The chemical problem at this site is that oily and charged groups sit side by side. Strands of the target present phenylalanine, valine and leucine side chains, while neighbouring loops carry acidic residues, with arginines close by. A binder has to cover the nonpolar surface without stranding those charges away from water or a partner. The target is an FHA domain-containing protein from a Gammaproteobacteria bacterium, and the binder is a 117-residue nanobody.

Target sequence: MPKLVLVFEDVAVKEYALARQELLIGRLPEAAISLDDATVSSRHAILESEVARDHSQTFYIRDLSSRNGTYMDGRRILRKPLHHGDEFRIGWSTFRFLASDGRVLQV

Starting nanobody: EVQLVESGGGLVQPGGSLRLSCAASGGTISNNVVGWFRQAPGKEREFVAAISTGTGRTAYADSVKGRFTISADNSKNTAYLQMNSLKPEDTAVYYCAKKRGRRFGDWGQGTLVTVSS

Modelled complex:
């Protein structure tokens, strides 16, 4: 199952399961990923998926016209596909997309 | 191989404070990342706080910001979690962990914190 992880100093500290659908990222408390960060818009970005003709699933990060932007590789983006290991930044938070069944927090 | 031993857990009333320690042996925590995680009964383990022992940078889960402070003393090979204004929701087993590669790979056995009247 693909995952989104919050990254600190190149290590994953929190996982978000991408079992389905869209995940809103923003400052709103009801966002799927709620960020306590004043530089983040209330509805900042959305993680969404598309299913191709060959039934493969591709995830995208899409900026929702945020005030300060969503960034990949230091560049502001509008909508980008996510491949394994890709990172994007919103405010002070860096996220990494994991396409494989990698466990970050094991007990 | 680094061994991590947590201590300082216990029973405390809401509004109280506790300080957790994570003593490392068999390796150093210097120039690394140490984190605290917690697991409440029936819930998944969740991130609490992390510190870069090289730079002093920290990160906190939103649920503990302003109440918890992570620190490290490299000379004592020990990390700490100062927990203030404790709430019943903070009840959990607290684990410390050290970065190994791109994940936390060395884990302690945990110390129980119970916040109850």
């Amino acid at each position: 199952m693909p995952k989104l992880v919050l990254v600190f100093e190149d290590v994953a500290v929190k996982e978000y399961a991408l079992a389905r659908q869209e995940l809103l990222i923003g400052r709103l408390p009801e966002a799927a990923i709620s960020l306590d960060d004043a530089t983040v818009s209330s509805r900042h970005a959305i993680l969404e998926s598309e299913v191709a003709r060959d039934h493969s699933q591709t995830f995208y990060i899409r900026d929702l016209s945020s005030r300060n932007g969503t960034y990949m590789d230091g560049r502001r983006i509008l909508r980008k596909p996510l491949h394994h290991g890709d990172e994007f930044r919103i405010g002070w938070s860096t996220f990494r997309f994991l396409a494989s069944d990698g466990r970050v927090l094991q007990v | 191989e680094v061994q991590l031993v947590e201590s300082g857990g216990g029973l405390v009333q809401p509004g109280g404070s506790l300080r957790l320690s994570c003593a490392a042996s068999g390796g150093t925590i210097s120039n690394n990342v140490v984190g605290w995680f917690r697991q409440a009964p029936g819930k998944e383990r969740e991130f609490v706080a992390a510190i870069s022992t090289g730079t002093g940078r920290t990160a906190y889960a939103d649920s503990v910001k302003g109440r918890f402070t992570i620190s490290a003393d490299n000379s004592k090979n020990t990390a700490y979690l100062q927990m203030n204004s404790l709430k019943p929701e903070d009840t959990a087993v607290y684990y410390c962990a050290k970065k190994r590669g791109r994940r936390f790979g060395d884990w302690g056995q945990g110390t129980l914190v119970t916040v109850s009247s």

All structures and binding outcomes here come from computation, not from experiment. Residues are numbered sequentially along each chain, without an antibody numbering scheme, and every substitution is in the binder. Of its binding loops, CDR1 and CDR2 initially face target F8 and E9, while CDR3 lies along target D10, V11 and V13. Each trial modifies the current lead, at first the starting nanobody, and is compared with it.

## Trial 1: positions 52, 58 and 103

In CDR2, S52 rests against target E9 and T58 grazes target F8; in CDR3, R103 grazes target V11. What follows from S to D at position 52, T to V at position 58 and R to K at position 103?

Prediction: The set is predicted to be neutral, and the current lead stays. D52 still meets target E9, now with a like charge, while V58 and K103 remain marginal. Any repulsion appears mild or offset.

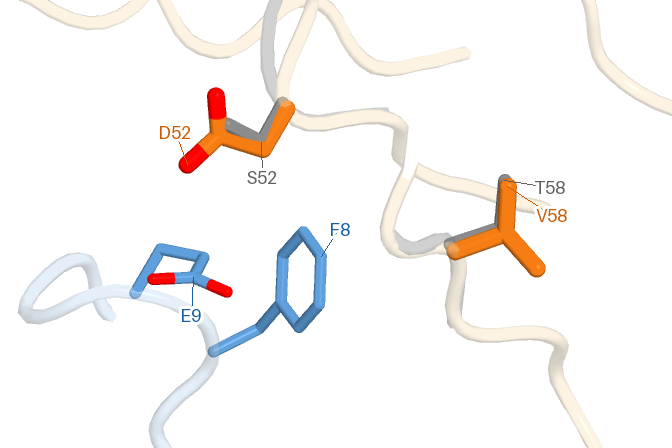
S to D at position 52 and T to V at position 58 near target F8 and E9, with old side chains gray, new ones orange and target residues blue. The close-ups each come from a single predicted structure, whose polar contacts are dashed; the text counts only contacts that most of the models share.

## Trial 2: positions 102 and 103

R102 in CDR3 forms a salt bridge with target D10 but also lies against the like-charged target R96; binder R103 is peripheral. How does R to Y at position 102 fare with R to G at position 103?

Prediction: Predicted binding is weaker. Y102 leans on target D10 and forms a backbone hydrogen bond with target A12, and binder K99 bonds to the backbone of target E9. These gains may not repay the lost salt bridge or glycine's added flexibility.

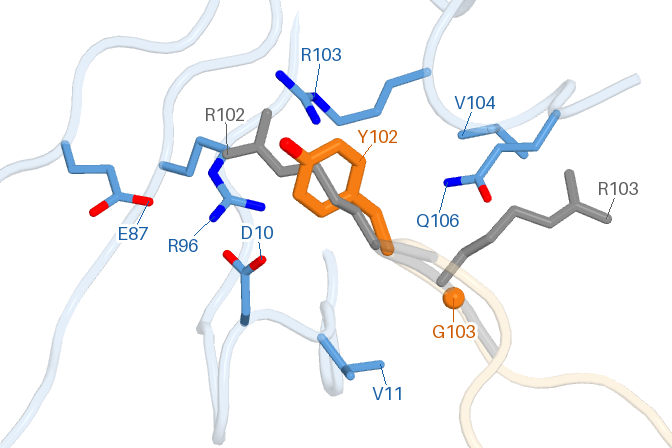
R to Y at position 102 and R to G at position 103, with target D10, V11 and R96.

## Trial 3: positions 52, 57 and 103

R57 in CDR2 lies against target F8 and pairs with target E9, which binder S52 also touches. Binder R103 only skims target V11. What happens with S to H at position 52, R to I at position 57 and R to Y at position 103?

Prediction: The variant is predicted to bind far more weakly, and it cannot be placed reliably on the target. Losing the salt bridge is a plausible cause, though this trial cannot separate the substitutions.

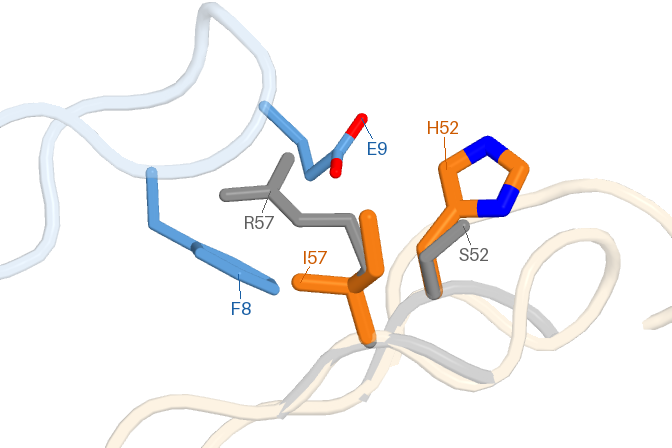
R to I at position 57 and S to H at position 52, overlaid on the earlier design's pose beside target F8 and E9.

## Trial 4: positions 51 and 52

Binder I51 scarcely reaches target F8, and S52 sits against target E9. What is the effect of I to V at position 51 with S to L at position 52?

Prediction: The pair is predicted to be severely damaging, leaving no dependable bound arrangement. Since aspartate was tolerated at position 52, leucine may be too bulky or oily there, although V51 could also contribute.

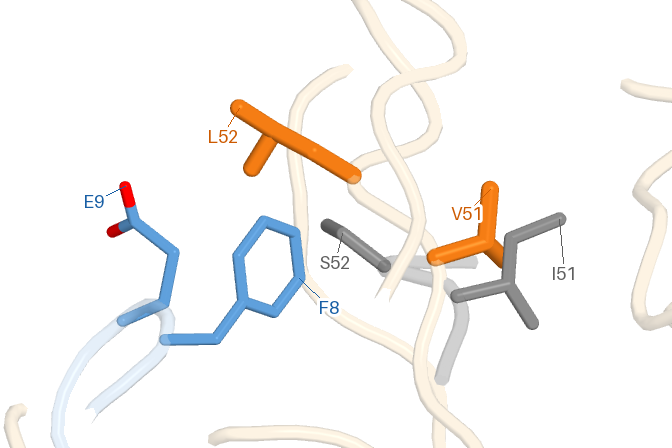
S to L at position 52 and I to V at position 51, near target F8 and E9.

## Trial 5: positions 55 and 102

T55 in CDR2 just brushes target E9, while binder R102 contacts target D10 and R96. How does the complex respond to T to R at position 55 and R to E at position 102?

Prediction: The substitutions are predicted to destabilize the complex. R55 gains a salt bridge with target E9, but E102 makes only glancing contacts. Replacing an attraction to target D10 with a like charge may outweigh the new pairing.

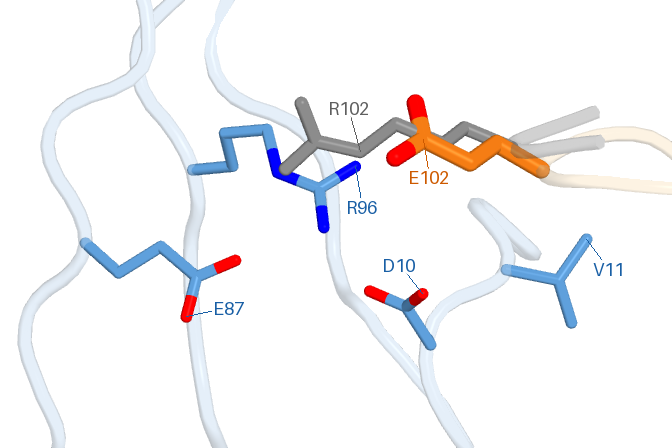
R to E at position 102, with target D10, V11, E87 and R96.

## Trial 6: positions 57 and 102

Binder R57 and R102 form salt bridges with target E9 and D10, respectively. What comes of R to G at position 57 with R to E at position 102?

Prediction: Predicted binding is much weaker, with no trustworthy placement. Both charge pairs become impossible, and glycine has no side chain to lay against target F8, which may explain a larger loss than in trial 5.

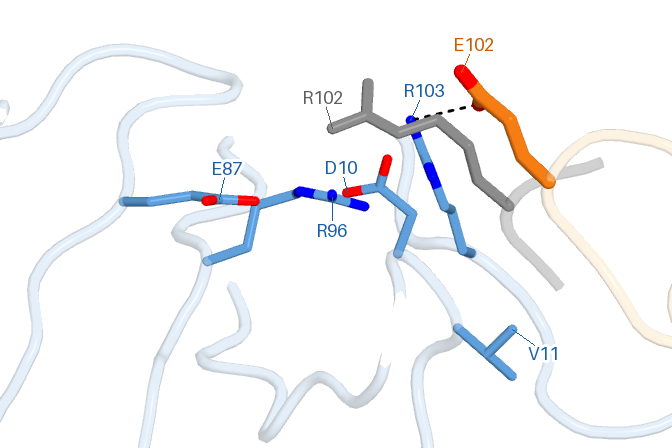
R to E at position 102, among target D10, V11, R96 and R103.

## Trial 7: position 104

F104 in CDR3 covers target V11 and V13. What does F to L at position 104 do?

Prediction: This substitution is predicted to be strongly deleterious. L104 touches the same valines, so the contacts alone do not explain it. Perhaps the broad, flat ring fills the space or supports the loop better than leucine.

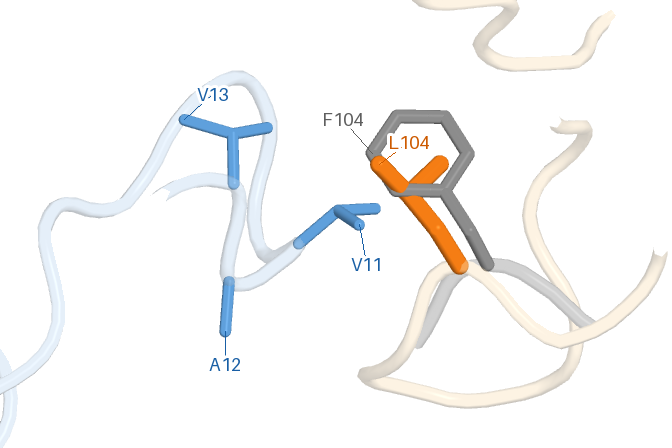
F to L at position 104, beside target V11, A12 and V13.

## Trial 8: position 57

Binder R57 contacts both the ring of target F8 and the charge of target E9. What happens with R to I at position 57 alone?

Prediction: The nanobody is predicted to bind far more weakly, and its position becomes uncertain. This substitution is thus sufficient for a loss like that in trial 3. Isoleucine offers nonpolar surface, but the site probably also needs reach and positive charge.

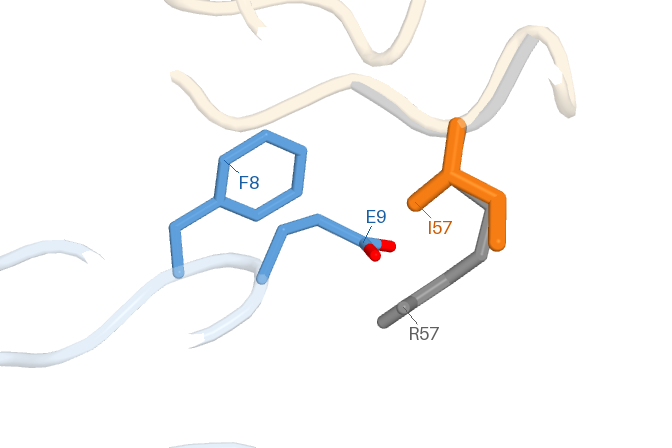
R to I at position 57, superimposed on the earlier design's pose near target F8 and E9.

## Trial 9: position 103

Binder R103 makes only a passing contact with target V11. What is expected from R to W at position 103?

Prediction: The substitution is predicted to be advantageous, and this variant becomes the current lead. W103 settles against target A12 and L98. Its large indole ring probably covers nonpolar surface that arginine left unused.

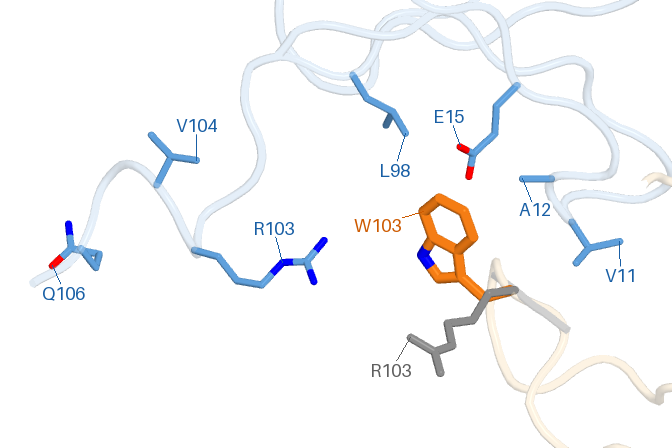
R to W at position 103, with target V11, A12, E15 and L98.

## Trial 10: positions 59 and 102

A59 in CDR2 touches target F8. Binder R102 now has a backbone hydrogen bond with target A12 and remains against target R96, without its earlier salt bridge. What follows from A to R at position 59 and R to M at position 102?

Prediction: Predicted binding is stronger, and both substitutions are carried forward. R59 lies against target L6 and F8 and hydrogen-bonds to target S93 and the backbone of target W92. M102 keeps the backbone bond, and binder K65 gains a bond to the backbone of target D36. Added hydrogen bonds and relief of repulsion from target R96 may both help.

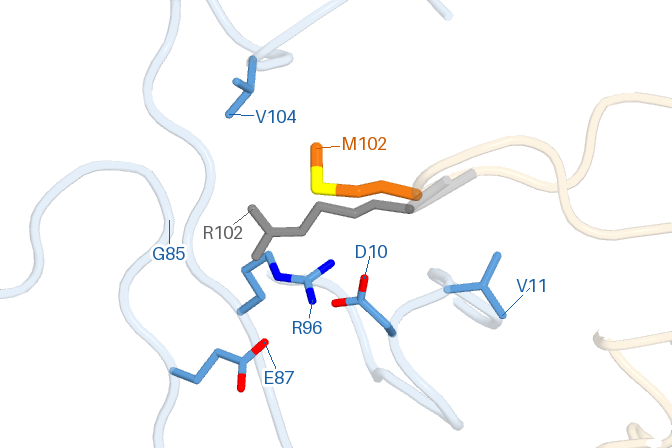
R to M at position 102, near target D10, V11 and R96.

## Trial 11: positions 57 and 59

Binder R57 engages target F8 and E9, while R59 reaches target L6, F8, W92 and S93. How does R to I at position 57 fare alongside R to I at position 59?

Prediction: The pair is predicted to be deleterious. Each isoleucine retains only target F8, and binder framework residues D62 and K65 lose their hydrogen bonds to the backbone of target D36. Nonpolar contact apparently cannot replace the polar network.

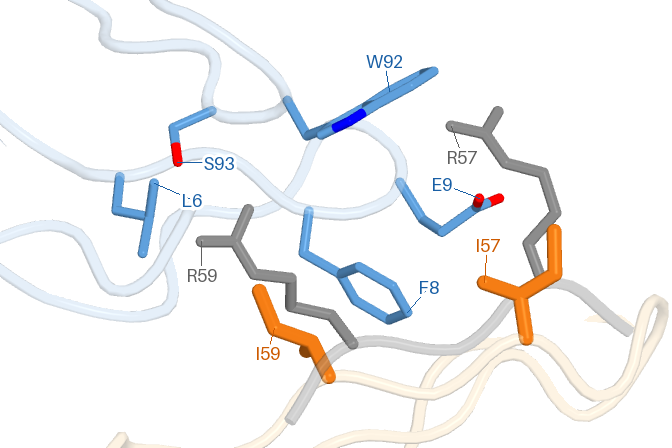
R to I at positions 57 and 59, with target L6, F8, E9, W92 and S93.

## Trial 12: positions 54, 59 and 103

G54 in CDR2 has no lasting target contact. Binder R59 bonds to target W92 and S93, and W103 covers target A12, E15 and L98. What results from G to S at position 54, R to A at position 59 and W to R at position 103?

Prediction: Together they are predicted to destabilize the complex greatly. S54 finds no partner, A59 reaches only target F8, and binder R103 merely skims target V11. The two reversions probably account for the loss.

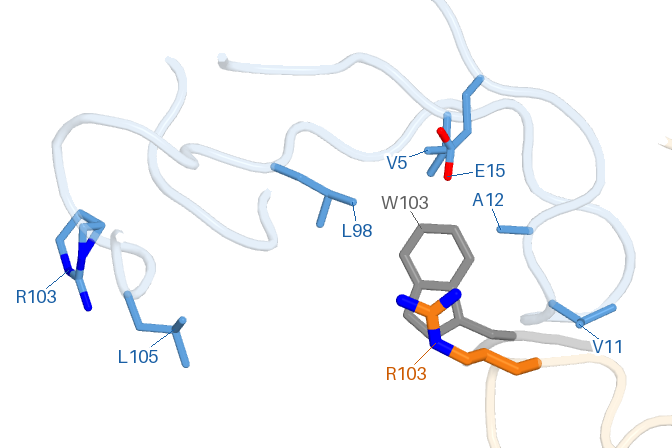
W to R at position 103, beside target V5, V11, A12, E15 and L98.

## Trial 13: positions 32, 57 and 99

N32 in CDR1 has no consistent target partner, binder R57 engages target F8 and E9, and K99 in CDR3 touches target D10 and V11. What about N to S at position 32, R to K at position 57 and K to S at position 99?

Prediction: This variant is predicted to bind more tightly and becomes the current lead. K57 preserves arginine's contacts, including the salt bridge, S99 keeps target V11, and S32 stays unengaged. Binder S52 now reaches target F8 and T55 hydrogen-bonds to target E9, which binder V33 no longer touches. CDR2 may fit more closely, but no single substitution can be credited.

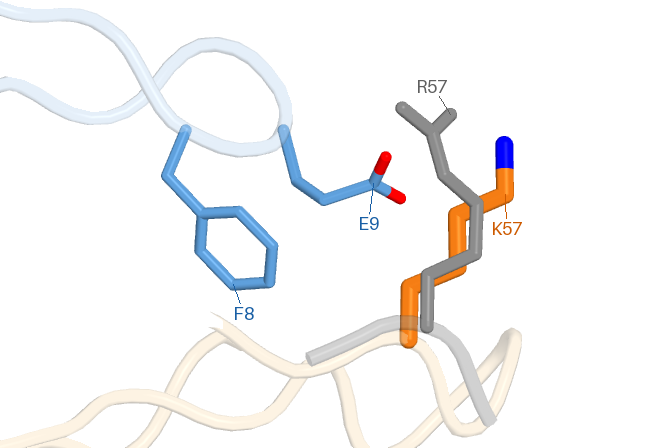
R to K at position 57, with target F8 and E9.

## Trial 14: positions 59 and 99

Binder R59 spans target L6, F8, W92 and S93, and S99 rests on target V11. What is the effect of R to S at position 59 with S to G at position 99?

Prediction: The changes are predicted to be damaging. S59 retains only target F8, G99 has no stable contact, and binder T55 loses its bond to target E9. Serine is polar but seems too short to reach arginine's partners.

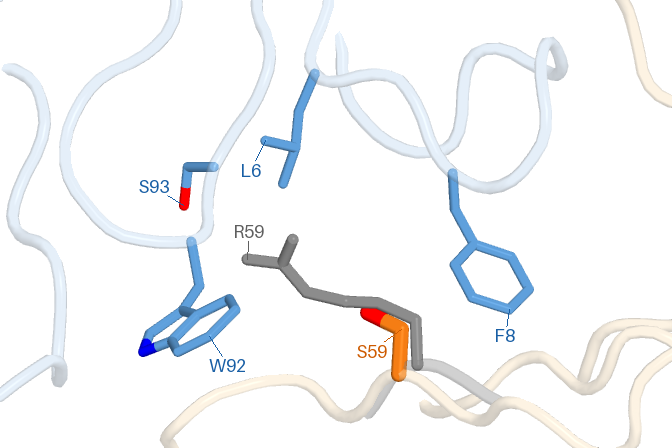
R to S at position 59, near target L6, F8, W92 and S93.

## Trial 15: positions 50 and 57

A50 and K57 in CDR2 both touch target F8, and K57 also pairs with target E9. What happens with A to Y at position 50 and K to Y at position 57?

Prediction: Predicted binding is far weaker. Both tyrosines meet target F8 and Y50 reaches target V13, but the salt bridge to target E9 disappears. Binder F47 loses target V13, and R59 loses target L6 and W92. The rings may displace their neighbours, and a new salt bridge between binder K65 and target D36 does not appear to compensate.

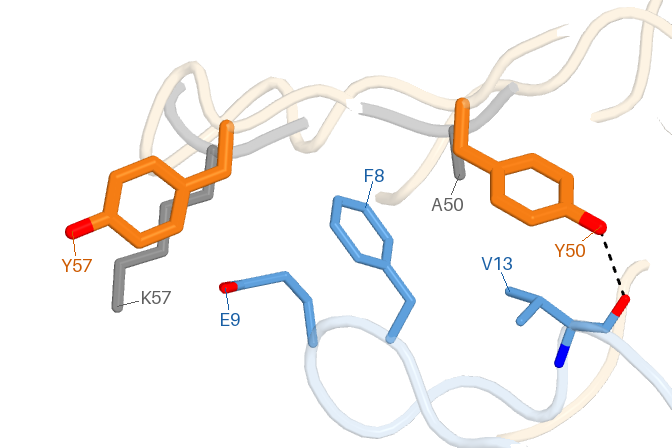
K to Y at position 57 and A to Y at position 50, with target F8, E9 and V13.

## Trial 16: positions 57, 103 and 104

Binder K57 pairs with target E9, and F104 covers target V11 and V13. W103 now contacts target V5, A12, E15, L98, D101 and R103. What follows from K to L at position 57, W to Y at position 103 and F to Y at position 104?

Prediction: The combination is predicted to be highly deleterious, and no reliable complex emerges. Given trial 8, losing the charge at position 57 might suffice, so the tyrosines cannot be judged separately.

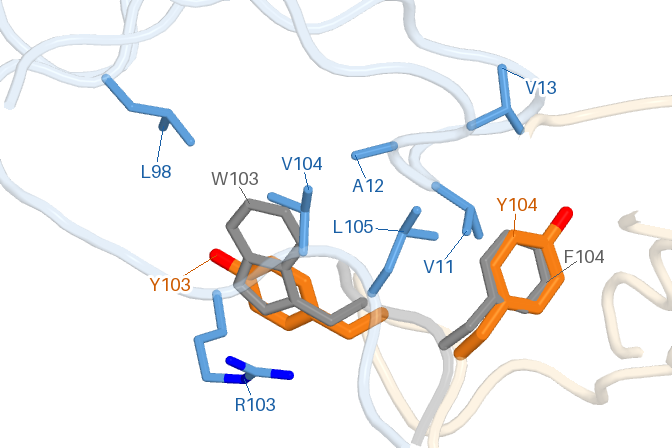
W to Y at position 103 and F to Y at position 104, near target V11, A12, V13 and L98.

## Trial 17: position 104

Binder F104 lies across target V11 and V13. How does the current lead respond to F to V at position 104?

Prediction: The variant is predicted to bind much more weakly, with no well-defined bound position. Together with trial 7, this suggests that hydrophobicity is insufficient here without the ring's size or shape.

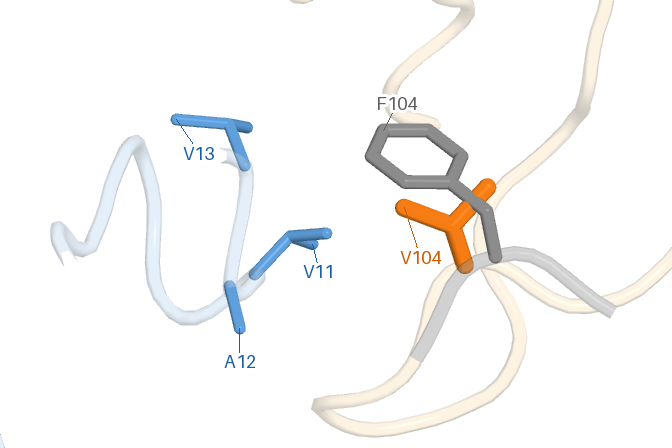
F to V at position 104, with target V11, A12 and V13.

## Trial 18: position 103

Binder W103 covers a patch that includes target V5, A12 and L98. What does W to G at position 103 do?

Prediction: It is predicted to destabilize the complex severely. G103 hardly reaches target V11, binder M102 loses contact with target L98, and binder K57 no longer nestles against target E9. The indole probably both buries surface and steadies the wider interface.

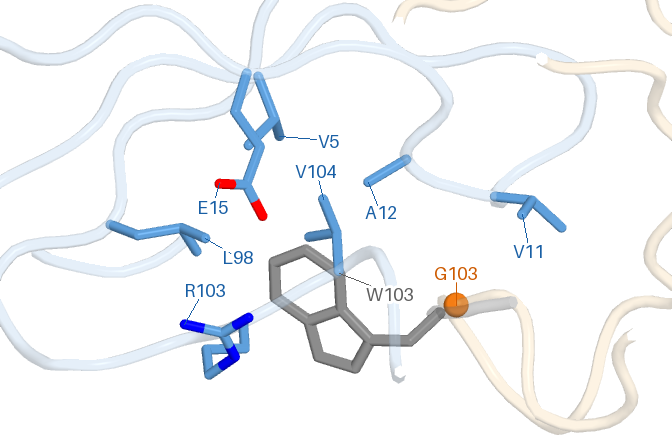
W to G at position 103, beside target V5, V11, A12, E15 and L98.

## Trial 19: positions 50 and 103

Binder A50 meets target F8, while W103 occupies the patch around target A12 and L98. What results from A to Y at position 50 with W to R at position 103?

Prediction: Predicted binding is much weaker, and the bound geometry is unresolved. Crowding at position 50 and loss of the indole could both contribute.

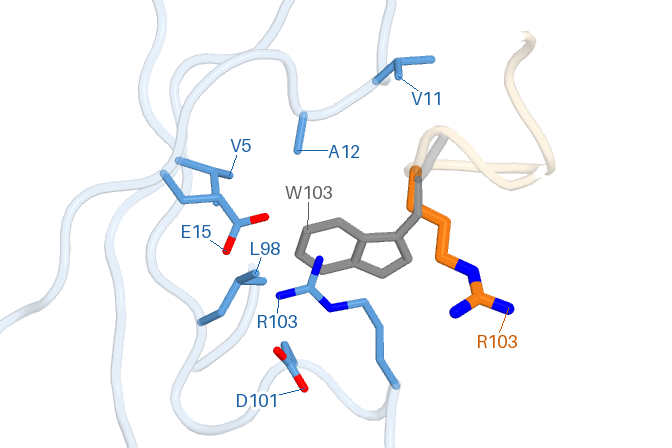
W to R at position 103, laid over the earlier design's pose with target V5, A12, E15, L98 and D101.

## The resulting design and what the target favors

The best design overall comes from trial 13. It carries S32, K57, R59, S99, M102 and W103, has a confidently modelled interface, and is predicted to bind far more tightly than the starting nanobody.

Final sequence: EVQLVESGGGLVQPGGSLRLSCAASGGTISNSVVGWFRQAPGKEREFVAAISTGTGKTRYADSVKGRFTISADNSKNTAYLQMNSLKPEDTAVYYCAKSRGMWFGDWGQGTLVTVSS

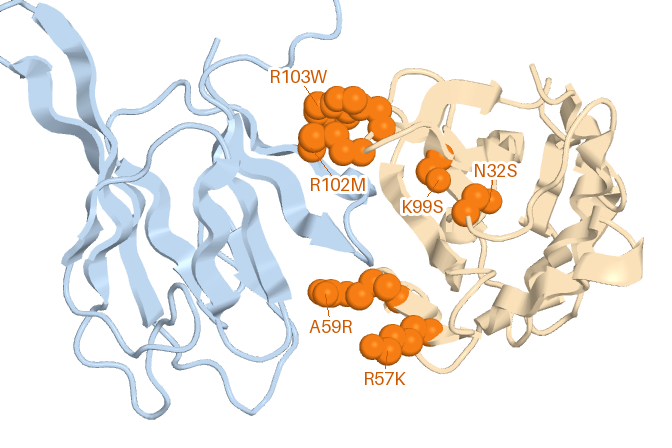
The whole final complex, with the target pale blue, the binder pale orange and side chains that differ from the start as orange spheres.

In CDR3, the predictions favor two aromatic anchors, each supported by single substitutions: tryptophan at position 103 over target V5, A12 and L98, and phenylalanine at position 104 over target V11 and V13. Uncharged methionine at position 102 appears to suit target R96 and L98, although it is never tested alone.

In CDR2, they favor long, positive side chains that lie against target F8 and reach polar partners beyond it. That means lysine or arginine at position 57 for target E9 and, on evidence from combined substitutions, arginine at position 59 for target S93 and the backbone of target W92. Small residues at positions 50 and 52 seem to leave room for this arrangement.

The predictions disfavor removing the charge at position 57, trading W103 for glycine or arginine, and replacing F104 with a smaller aliphatic residue. Less directly, they argue against shortening R59, placing an acid at position 102, or adding bulk at positions 50 and 52.